A tryptophan, set in a loop just after a glutamate and a proline, marks one edge of the binding site on the target, an N-acetyltransferase from Spirochaetota. The site also includes a glycine-rich loop and a helix bearing aromatic side chains. The binder is a 91-residue minibinder. All structures here are computed, and every verdict on binding comes from a predicted score for the interface rather than a measurement.

Target sequence: MLTNICLTDLPEVRNLFLQVFTHEPWNDRWESEAYVDLYLQDLMGNPNSLCFGFYHDSQLIGLSLGSIYHWWQGNEYFIKEFCIARNFQGQGMGRRFFTMIEQSLLTQKIHAIWLSTERDVPAFGFYHALGFKEQANSVLLVKSVKKEINEEQRP

Starting design: SREAAAELEAALLDLFERGDWTEDEIQDILARFRREHGGAPLQEFFDDEEFLQRVYDAFKESVRENGDDDEGWENMSPREFRNFLIWLVYF

Computed backbone of the complex, before any changes:
Amino acid sequence: MLTNICLTDLPEVRNLFLQVFTHEPWNDRWESEAYVDLYLQDLMGNPNSLCFGFYHDSQLIGLSLGSIYHWWQGNEYFIKEFCIARNFQGQGMGRRFFTMIEQSLLTQKIHAIWLSTERDVPAFGFYHALGFKEQANSVLLVKSVKKEINEEQRP
Amino acid sequence: SREAAAELEAALLDLFERGDWTEDEIQDILARFRREHGGAPLQEFFDDEEFLQRVYDAFKESVRENGDDDEGWENMSPREFRNFLIWLVYF
């Protein structure tokens, strides 16, 4: 069952998120529950947040944490986090959940789904198999934010 | 173990040589292997280029022999194939 989720669902969302991502293949090492809550609040607590839960027998077993963008070429959904509970993995639940999300987005006139992922992570294959296309002209750039270094040895 | 990873390879090769496989059958093989052997032997399989190359070659040959590729399986690279298998077991 597909359900919209919001900040009042945070404890249940946190528990599922940690259950999945602190184990293989991800093995995330979060310092505290409070720090994870800050991250999840960043995703779920915005006016344009659109987050879905996948429920099975009243248990939350899947998450799609994302945002809507009202772009001039059409409305878009940007997925930041996507997962399935460990004991439901490998049973087709991820594809089933994604299909339900697509149908919900269509009724909301959201015509495209975007995400950013690393090519080496397991989730890349999932999104590719679902029909996502690589956008060769788009890149992710990063610059460190730090004070100027007095040393001459700079790259 | 490497012996366990070889068993996974053999199961996938048998499936692809059969030629009438489904995505659900690939997923069932991977899920059963993970349940029986755990994550470490599965990771060993995914990290071994020789296991993956042999399985990928069989996959590609099976797709080519079917003659109808509405889903675009033939265009999948070895890396995309690896990530597709990982997707099936973890999602």

The binder initially meets the site with its second helix, its sixth helix and its terminal residue, F91. Each round mutates the working design, the best so far, and is compared with it. Residues belong to the binder unless identified as the target's.

Round 1, E23K+A31I, ranks worse and is discarded. Both positions lie in the second helix, where E23 forms a salt bridge with target R95 and A31 rests against target G90. The variant has no reliable pose. Lysine may be repelled by the arginine and isoleucine may crowd the loop, but the two effects cannot be separated.

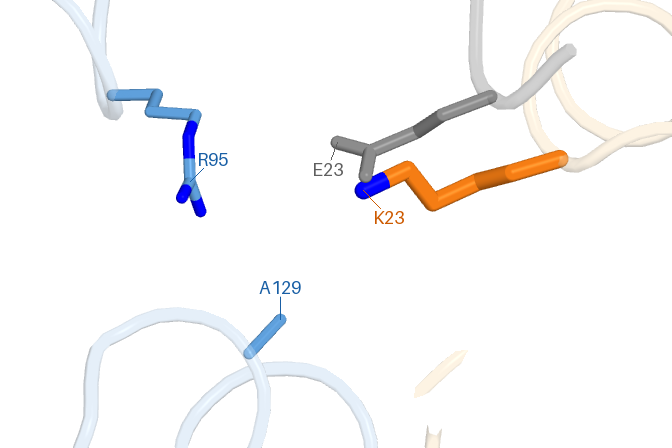
E23K near target R95 and A129, with the old side chain gray, the new one orange and target residues blue. In every panel, a dashed line is a polar contact in that particular model; the text goes by what most predictions agree on, which may be fewer bonds.

In round 2, F91K is predicted to be very harmful and is rejected. The terminal phenylalanine sits against target W26, F82 and F126, and its backbone hydrogen-bonds to that of target G94. With lysine, no binding mode is predicted with confidence. This single mutation suggests that the aromatic pocket needs a nonpolar ring that a flexible, charged chain cannot replace.

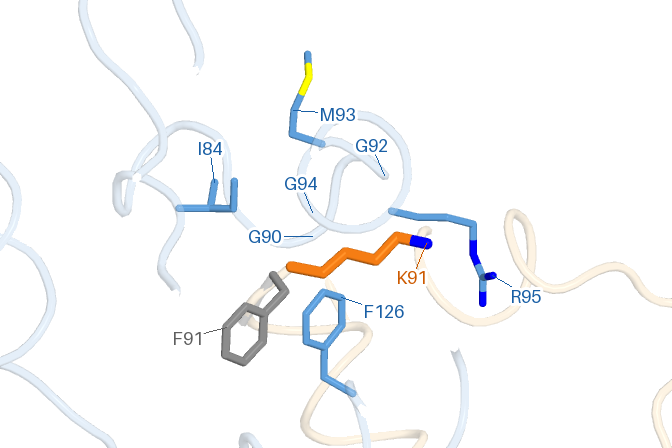
F91K, laid onto the earlier design's pose, near target I84, G94, R95 and F126.

Y90L+F91L, in round 3, ranks far worse and is dropped. Y90, at the end of the sixth helix, lies against target E24, P25 and Q89, next to F91 in its pocket. The leucine variant cannot be placed reliably. Greasiness alone is apparently insufficient for this pair, which may need the size and flat faces of rings.

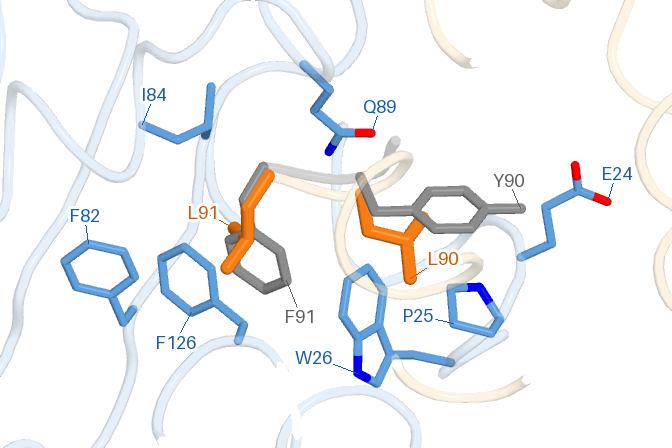
Y90L+F91L among target E24, P25, W26, F82, Q89 and F126.

Round 4 introduces N83S, which is superior by the score and enters the working design. In the sixth helix, asparagine hydrogen-bonds to the backbone of target R119, whereas serine nestles against target P122. W87 also gains contact with target F82 and G94, and F91 with target V121. The shorter side chain probably lets the helix settle closer.

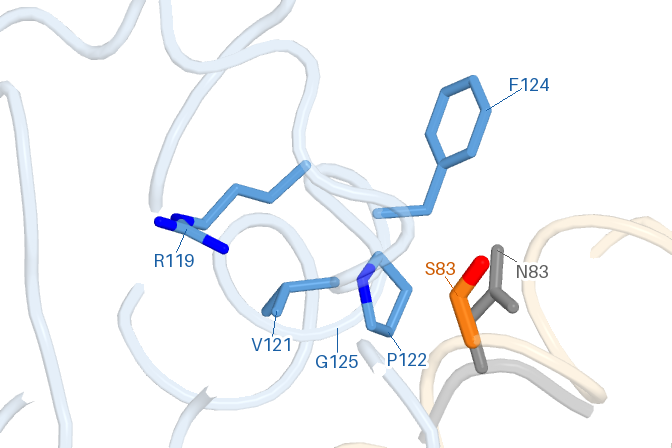
N83S beside target R119, V121, P122, F124 and G125.

M76L+V89T leaves the ranking essentially unchanged in round 5 and is not adopted. Loop residue M76 touches target H128, while leucine finds no lasting partner. At position 89, late in the sixth helix, threonine preserves the backbone hydrogen bond to target G90. Its shape closely resembles valine's, which may explain the tolerance.

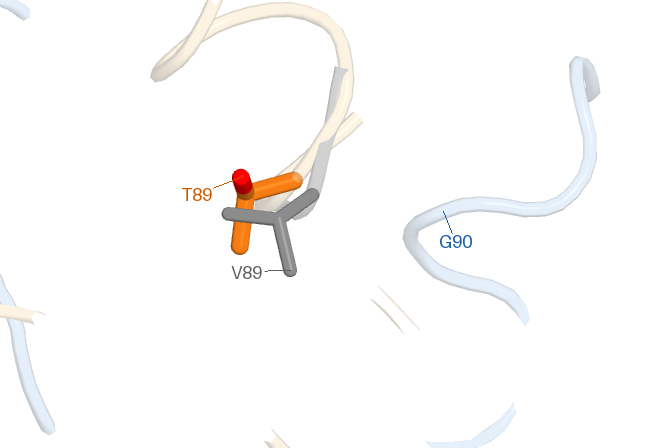
V89T next to target G90.

Round 6, Q27F+I86F+F91E, is far inferior by the score and is set aside. Beforehand, Q27 in the second helix contacts target G90, I86 in the sixth contacts target P122, and F91 fills the aromatic pocket. Afterwards the pose is uncertain. Burying a carboxylate in that pocket could account for the loss, so little can be concluded about the two new rings.

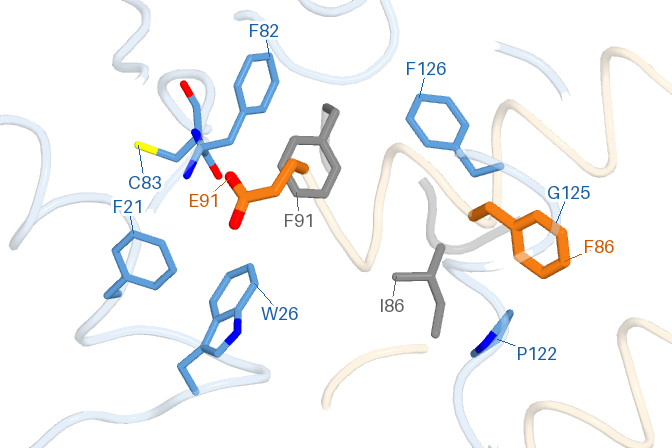
I86F+F91E near target W26, F82, C83, P122 and F126.

In round 7, E23W+F84N ranks much worse and is not kept. Tryptophan cannot form the salt bridge to target R95, and asparagine replaces a sixth-helix ring that only grazes target G125. No dependable pose results. Both rounds that remove E23 fare badly, which suggests that its charge matters, although neither tests it alone.

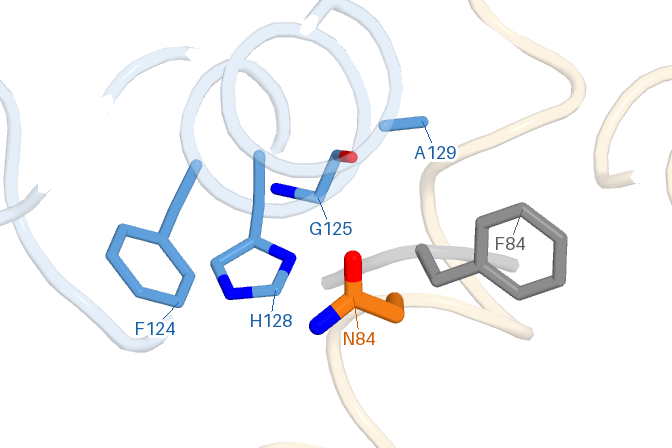
F84N facing target F124, G125, H128 and A129.

Round 8 combines E74R+I86M+W87Y, which is predicted to be helpful and is carried forward. Position 74, in the fifth helix, has no persistent target contact either way. Methionine keeps isoleucine's contact with target P122 and also reaches target P25, plausibly through its longer, flexible chain. At position 87, tryptophan's contacts with target F82, G94, F126 and L130 give way to tyrosine's with target G125, F126 and A129. E80 gains a salt bridge to target R119 and R82 a hydrogen bond to the backbone of target D120, while F91 loses some packing. No single mutation can be credited.

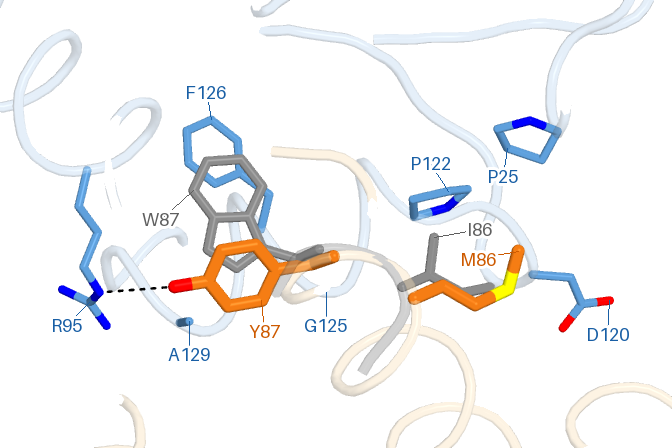
I86M+W87Y with target P25, P122, G125, F126 and A129.

G72F+F84Y ranks better in round 9, and both mutations join the working design. Glycine in the fifth helix scarcely reaches target H128, but phenylalanine covers both that residue and target A129. Tyrosine at position 84 also meets target A129, where the old ring only brushed target G125. Wider coverage of this target helix may outweigh the accompanying loss of the E80 salt bridge.

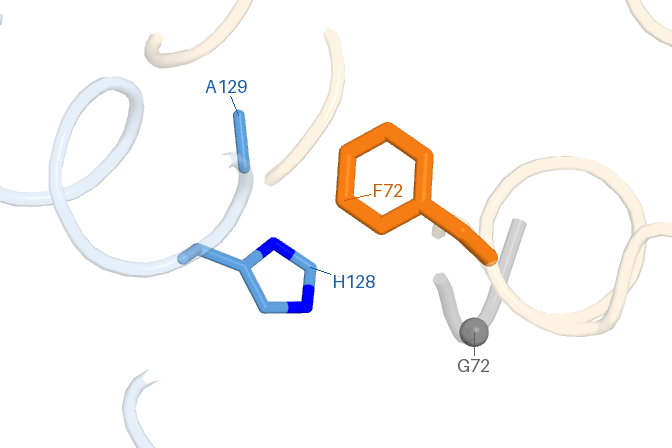
G72F against target H128 and A129.

In round 10, Q43M+R79I+Y87G is superior by the score and becomes the working design. Methionine in the third helix lies against target E24 and P25, whereas glutamine hardly touches the proline. In the sixth helix, isoleucine gives up the salt bridge to target D120 but contacts both it and target R119, and no longer puts a positive charge beside that arginine. E80 regains its salt bridge to target R119. Glycine forfeits tyrosine's hydrogen bond to target R95 and most of its packing. The contacts do not explain why this loss is tolerated, and the other mutations may compensate.

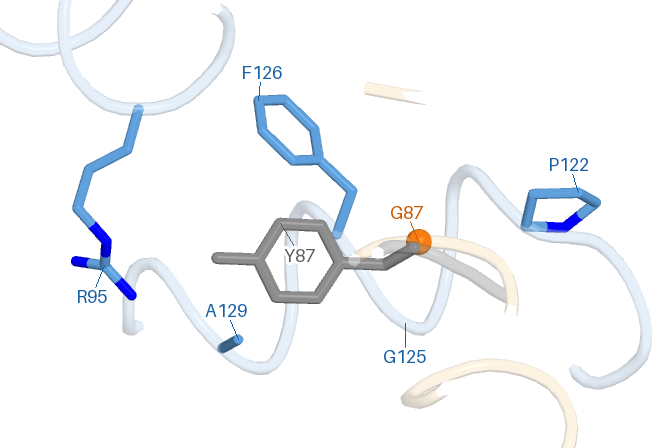
Y87G near target R95, P122, G125, F126 and A129.

Round 11, E80K+M86F+Y90H, ranks far worse and is abandoned. Lysine loses glutamate's salt bridge to target R119 and its contact with target F124, only skimming target H128. Phenylalanine retains target P25 and P122 and adds target V121. Histidine keeps the backbone hydrogen bond to target Q89 and touches both target prolines, but loses tyrosine's contacts with target E24 and W26. M43 and I79 also lose contacts. The charge reversal and the smaller ring at position 90 are both plausible causes.

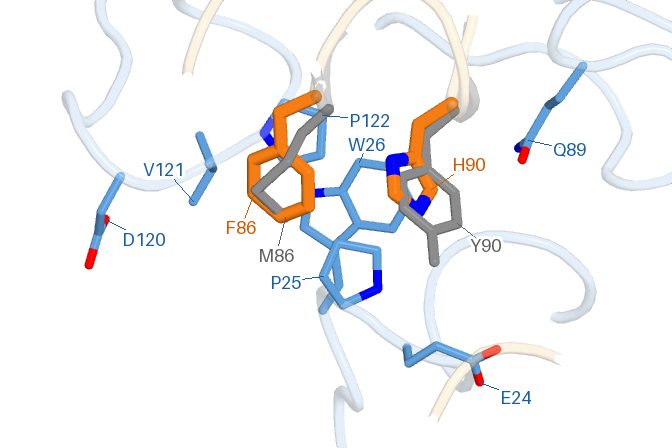
M86F+Y90H among target E24, P25, W26, Q89, V121 and P122.

L88A, in round 12, is predicted to be harmless but brings no gain, so leucine stays. Either side chain at this sixth-helix position makes only glancing contact with target G90, suggesting that it contributes little to the interface.

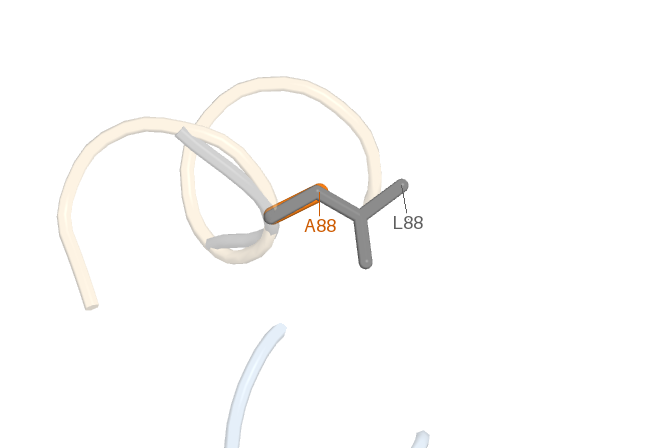
L88A, with no target residue close enough to be drawn.

Round 13 tests S83A, which ranks about the same, and serine is retained. In the working design, serine hydrogen-bonds to the backbone of target R119 and V121 and touches target F124. Alanine keeps only the F124 contact. The hydrogen bonds thus appear dispensable, and serine's advantage over asparagine is more likely its small size.

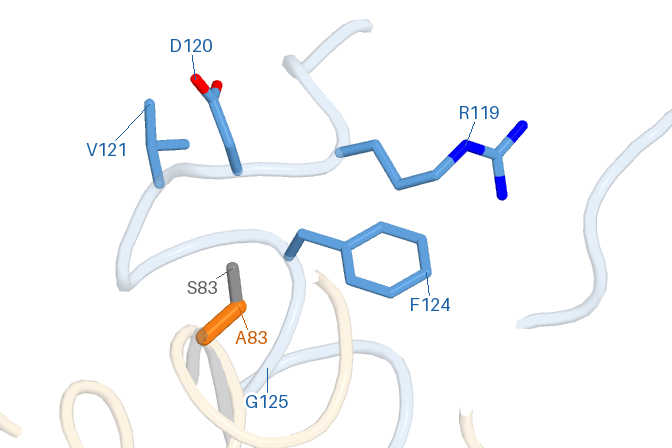
S83A beside target R119, D120, V121, F124 and G125.

By the score, E80N+M86R is inferior in round 14, and it is discarded. Asparagine still touches target F124 but loses the salt bridge to target R119. Arginine keeps target P122 but not P25, and M43 loses its contacts with target E24 and P25. Either removing the acid or placing a charge by the nonpolar prolines could be responsible.

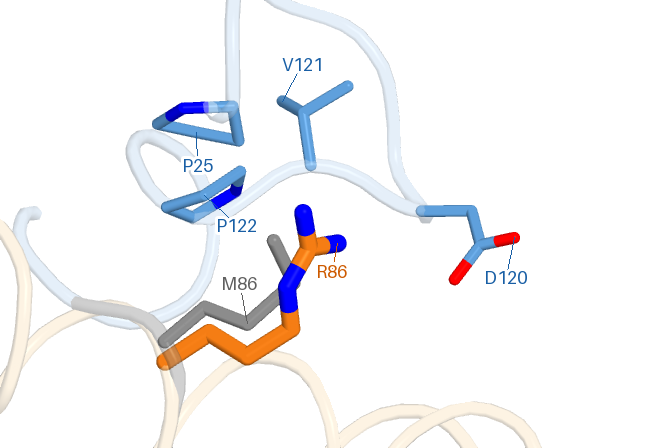
M86R near target P25, D120, V121 and P122.

In round 15, G87Y+V89H+F91T is predicted to be very harmful and is rejected. Tyrosine restores packing against target G125, F126 and A129, and histidine keeps the backbone hydrogen bond to target G90. Threonine holds the backbone bond to target G94 and touches target F126, but loses phenylalanine's contacts with target W26, F82, P122 and A123. An underfilled pocket is the likeliest cause, though it is not isolated here.

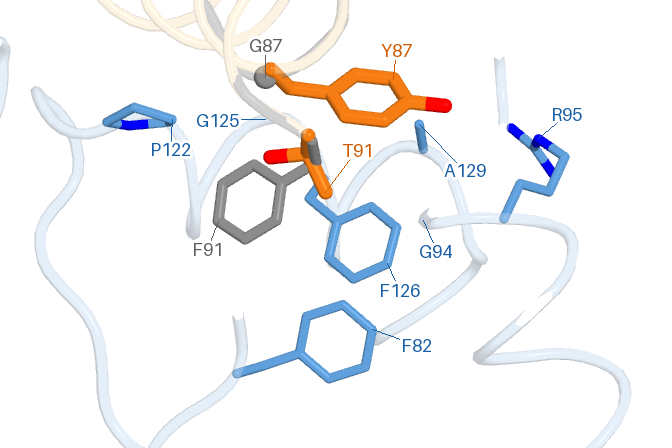
G87Y+F91T with target F82, G94, P122, G125, F126 and A129.

A4E+Q27R+Y84F scores level with the working design in round 16 and is not taken up. Position 4, in the first helix, has no stable target contact. Arginine keeps glutamine's contacts with target G90 and Q91 and adds target G92, but sits near the like charge of target R95, so the effects may cancel. Phenylalanine meets target A129 as tyrosine does, suggesting that the hydroxyl is unnecessary.

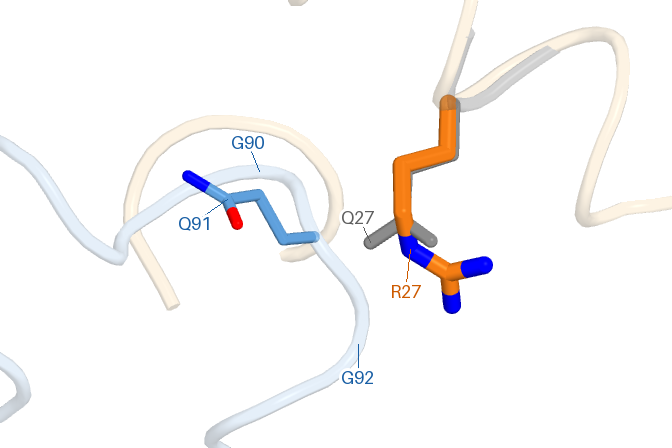
Q27R alongside target G90, Q91 and G92.

Round 17, M43E+E80K+Y90E, ranks far worse and is dropped. M43 and Y90 both lie against target E24 and P25, with Y90 also reaching target W26, while E80 pairs with target R119. The variant's placement is too uncertain to give new contacts. On the old geometry, all three mutations would bring like charges together: two glutamates by target E24 and a lysine by target R119.

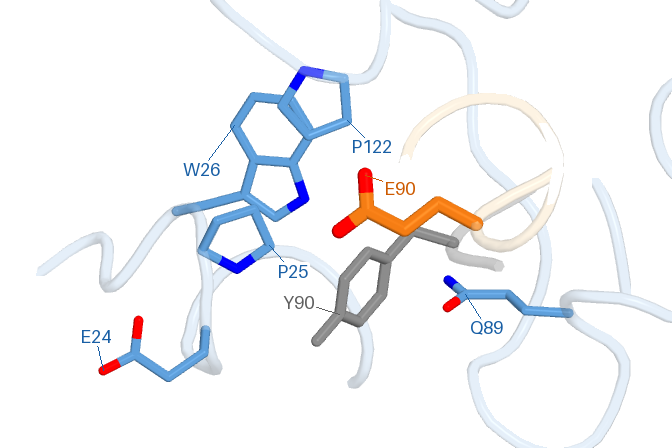
Y90E near target E24, P25, W26, Q89 and P122.

V89N is predicted to be harmful in round 18, so valine remains. The backbone hydrogen bond to target G90 survives, but A31 loses contact with that glycine and M43 with target E24. Since threonine is tolerated here, polarity alone is an unlikely cause. The branched shape shared by valine and threonine may help position the neighboring parts of the binder.

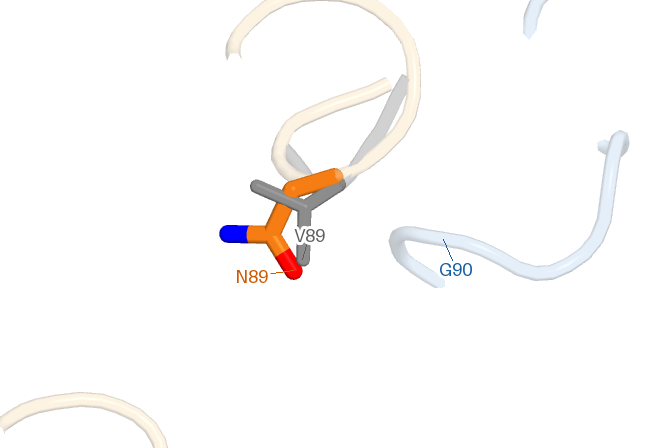
V89N next to target G90.

The best design overall is the one from round 10, which carries Q43M+G72F+E74R+R79I+N83S+F84Y+I86M+W87G. It ranks far better than the start, and its interface is predicted with confidence.

Final design: SREAAAELEAALLDLFERGDWTEDEIQDILARFRREHGGAPLMEFFDDEEFLQRVYDAFKESVRENGDDDEFWRNMSPIEFRSYLMGLVYF

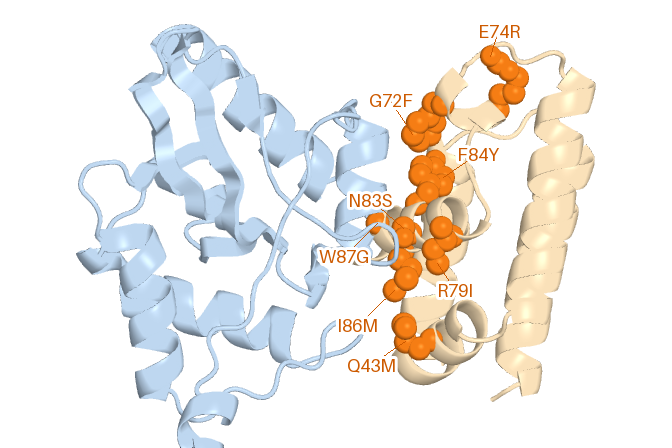
The whole final complex, with the target pale blue, the binder pale orange and the side chains that differ from the start as orange spheres.

For this target, the predictions favor an interface anchored by the end of the binder's sixth helix. F91 fills the pocket formed by target W26, F82, P122, A123 and F126, and every variant that replaces it ranks far worse. Single mutations also support a small side chain, serine or alanine, at position 83, and valine over asparagine at position 89.

The remaining preferences come from combined mutations and are less certain. They favor tyrosine at position 90 and methionines at 43 and 86 around target P25, aromatic rings at 72 and 84 by target A129, and isoleucine at 79 by target R119 and D120. Glutamates at 23 and 80 complement target R95 and R119. Position 88 accepts alanine, and the best design needs no large side chain at 87. The predictions argue against charged or smaller residues in the aromatic pocket, acids beside target E24, and lysines facing the target's arginines.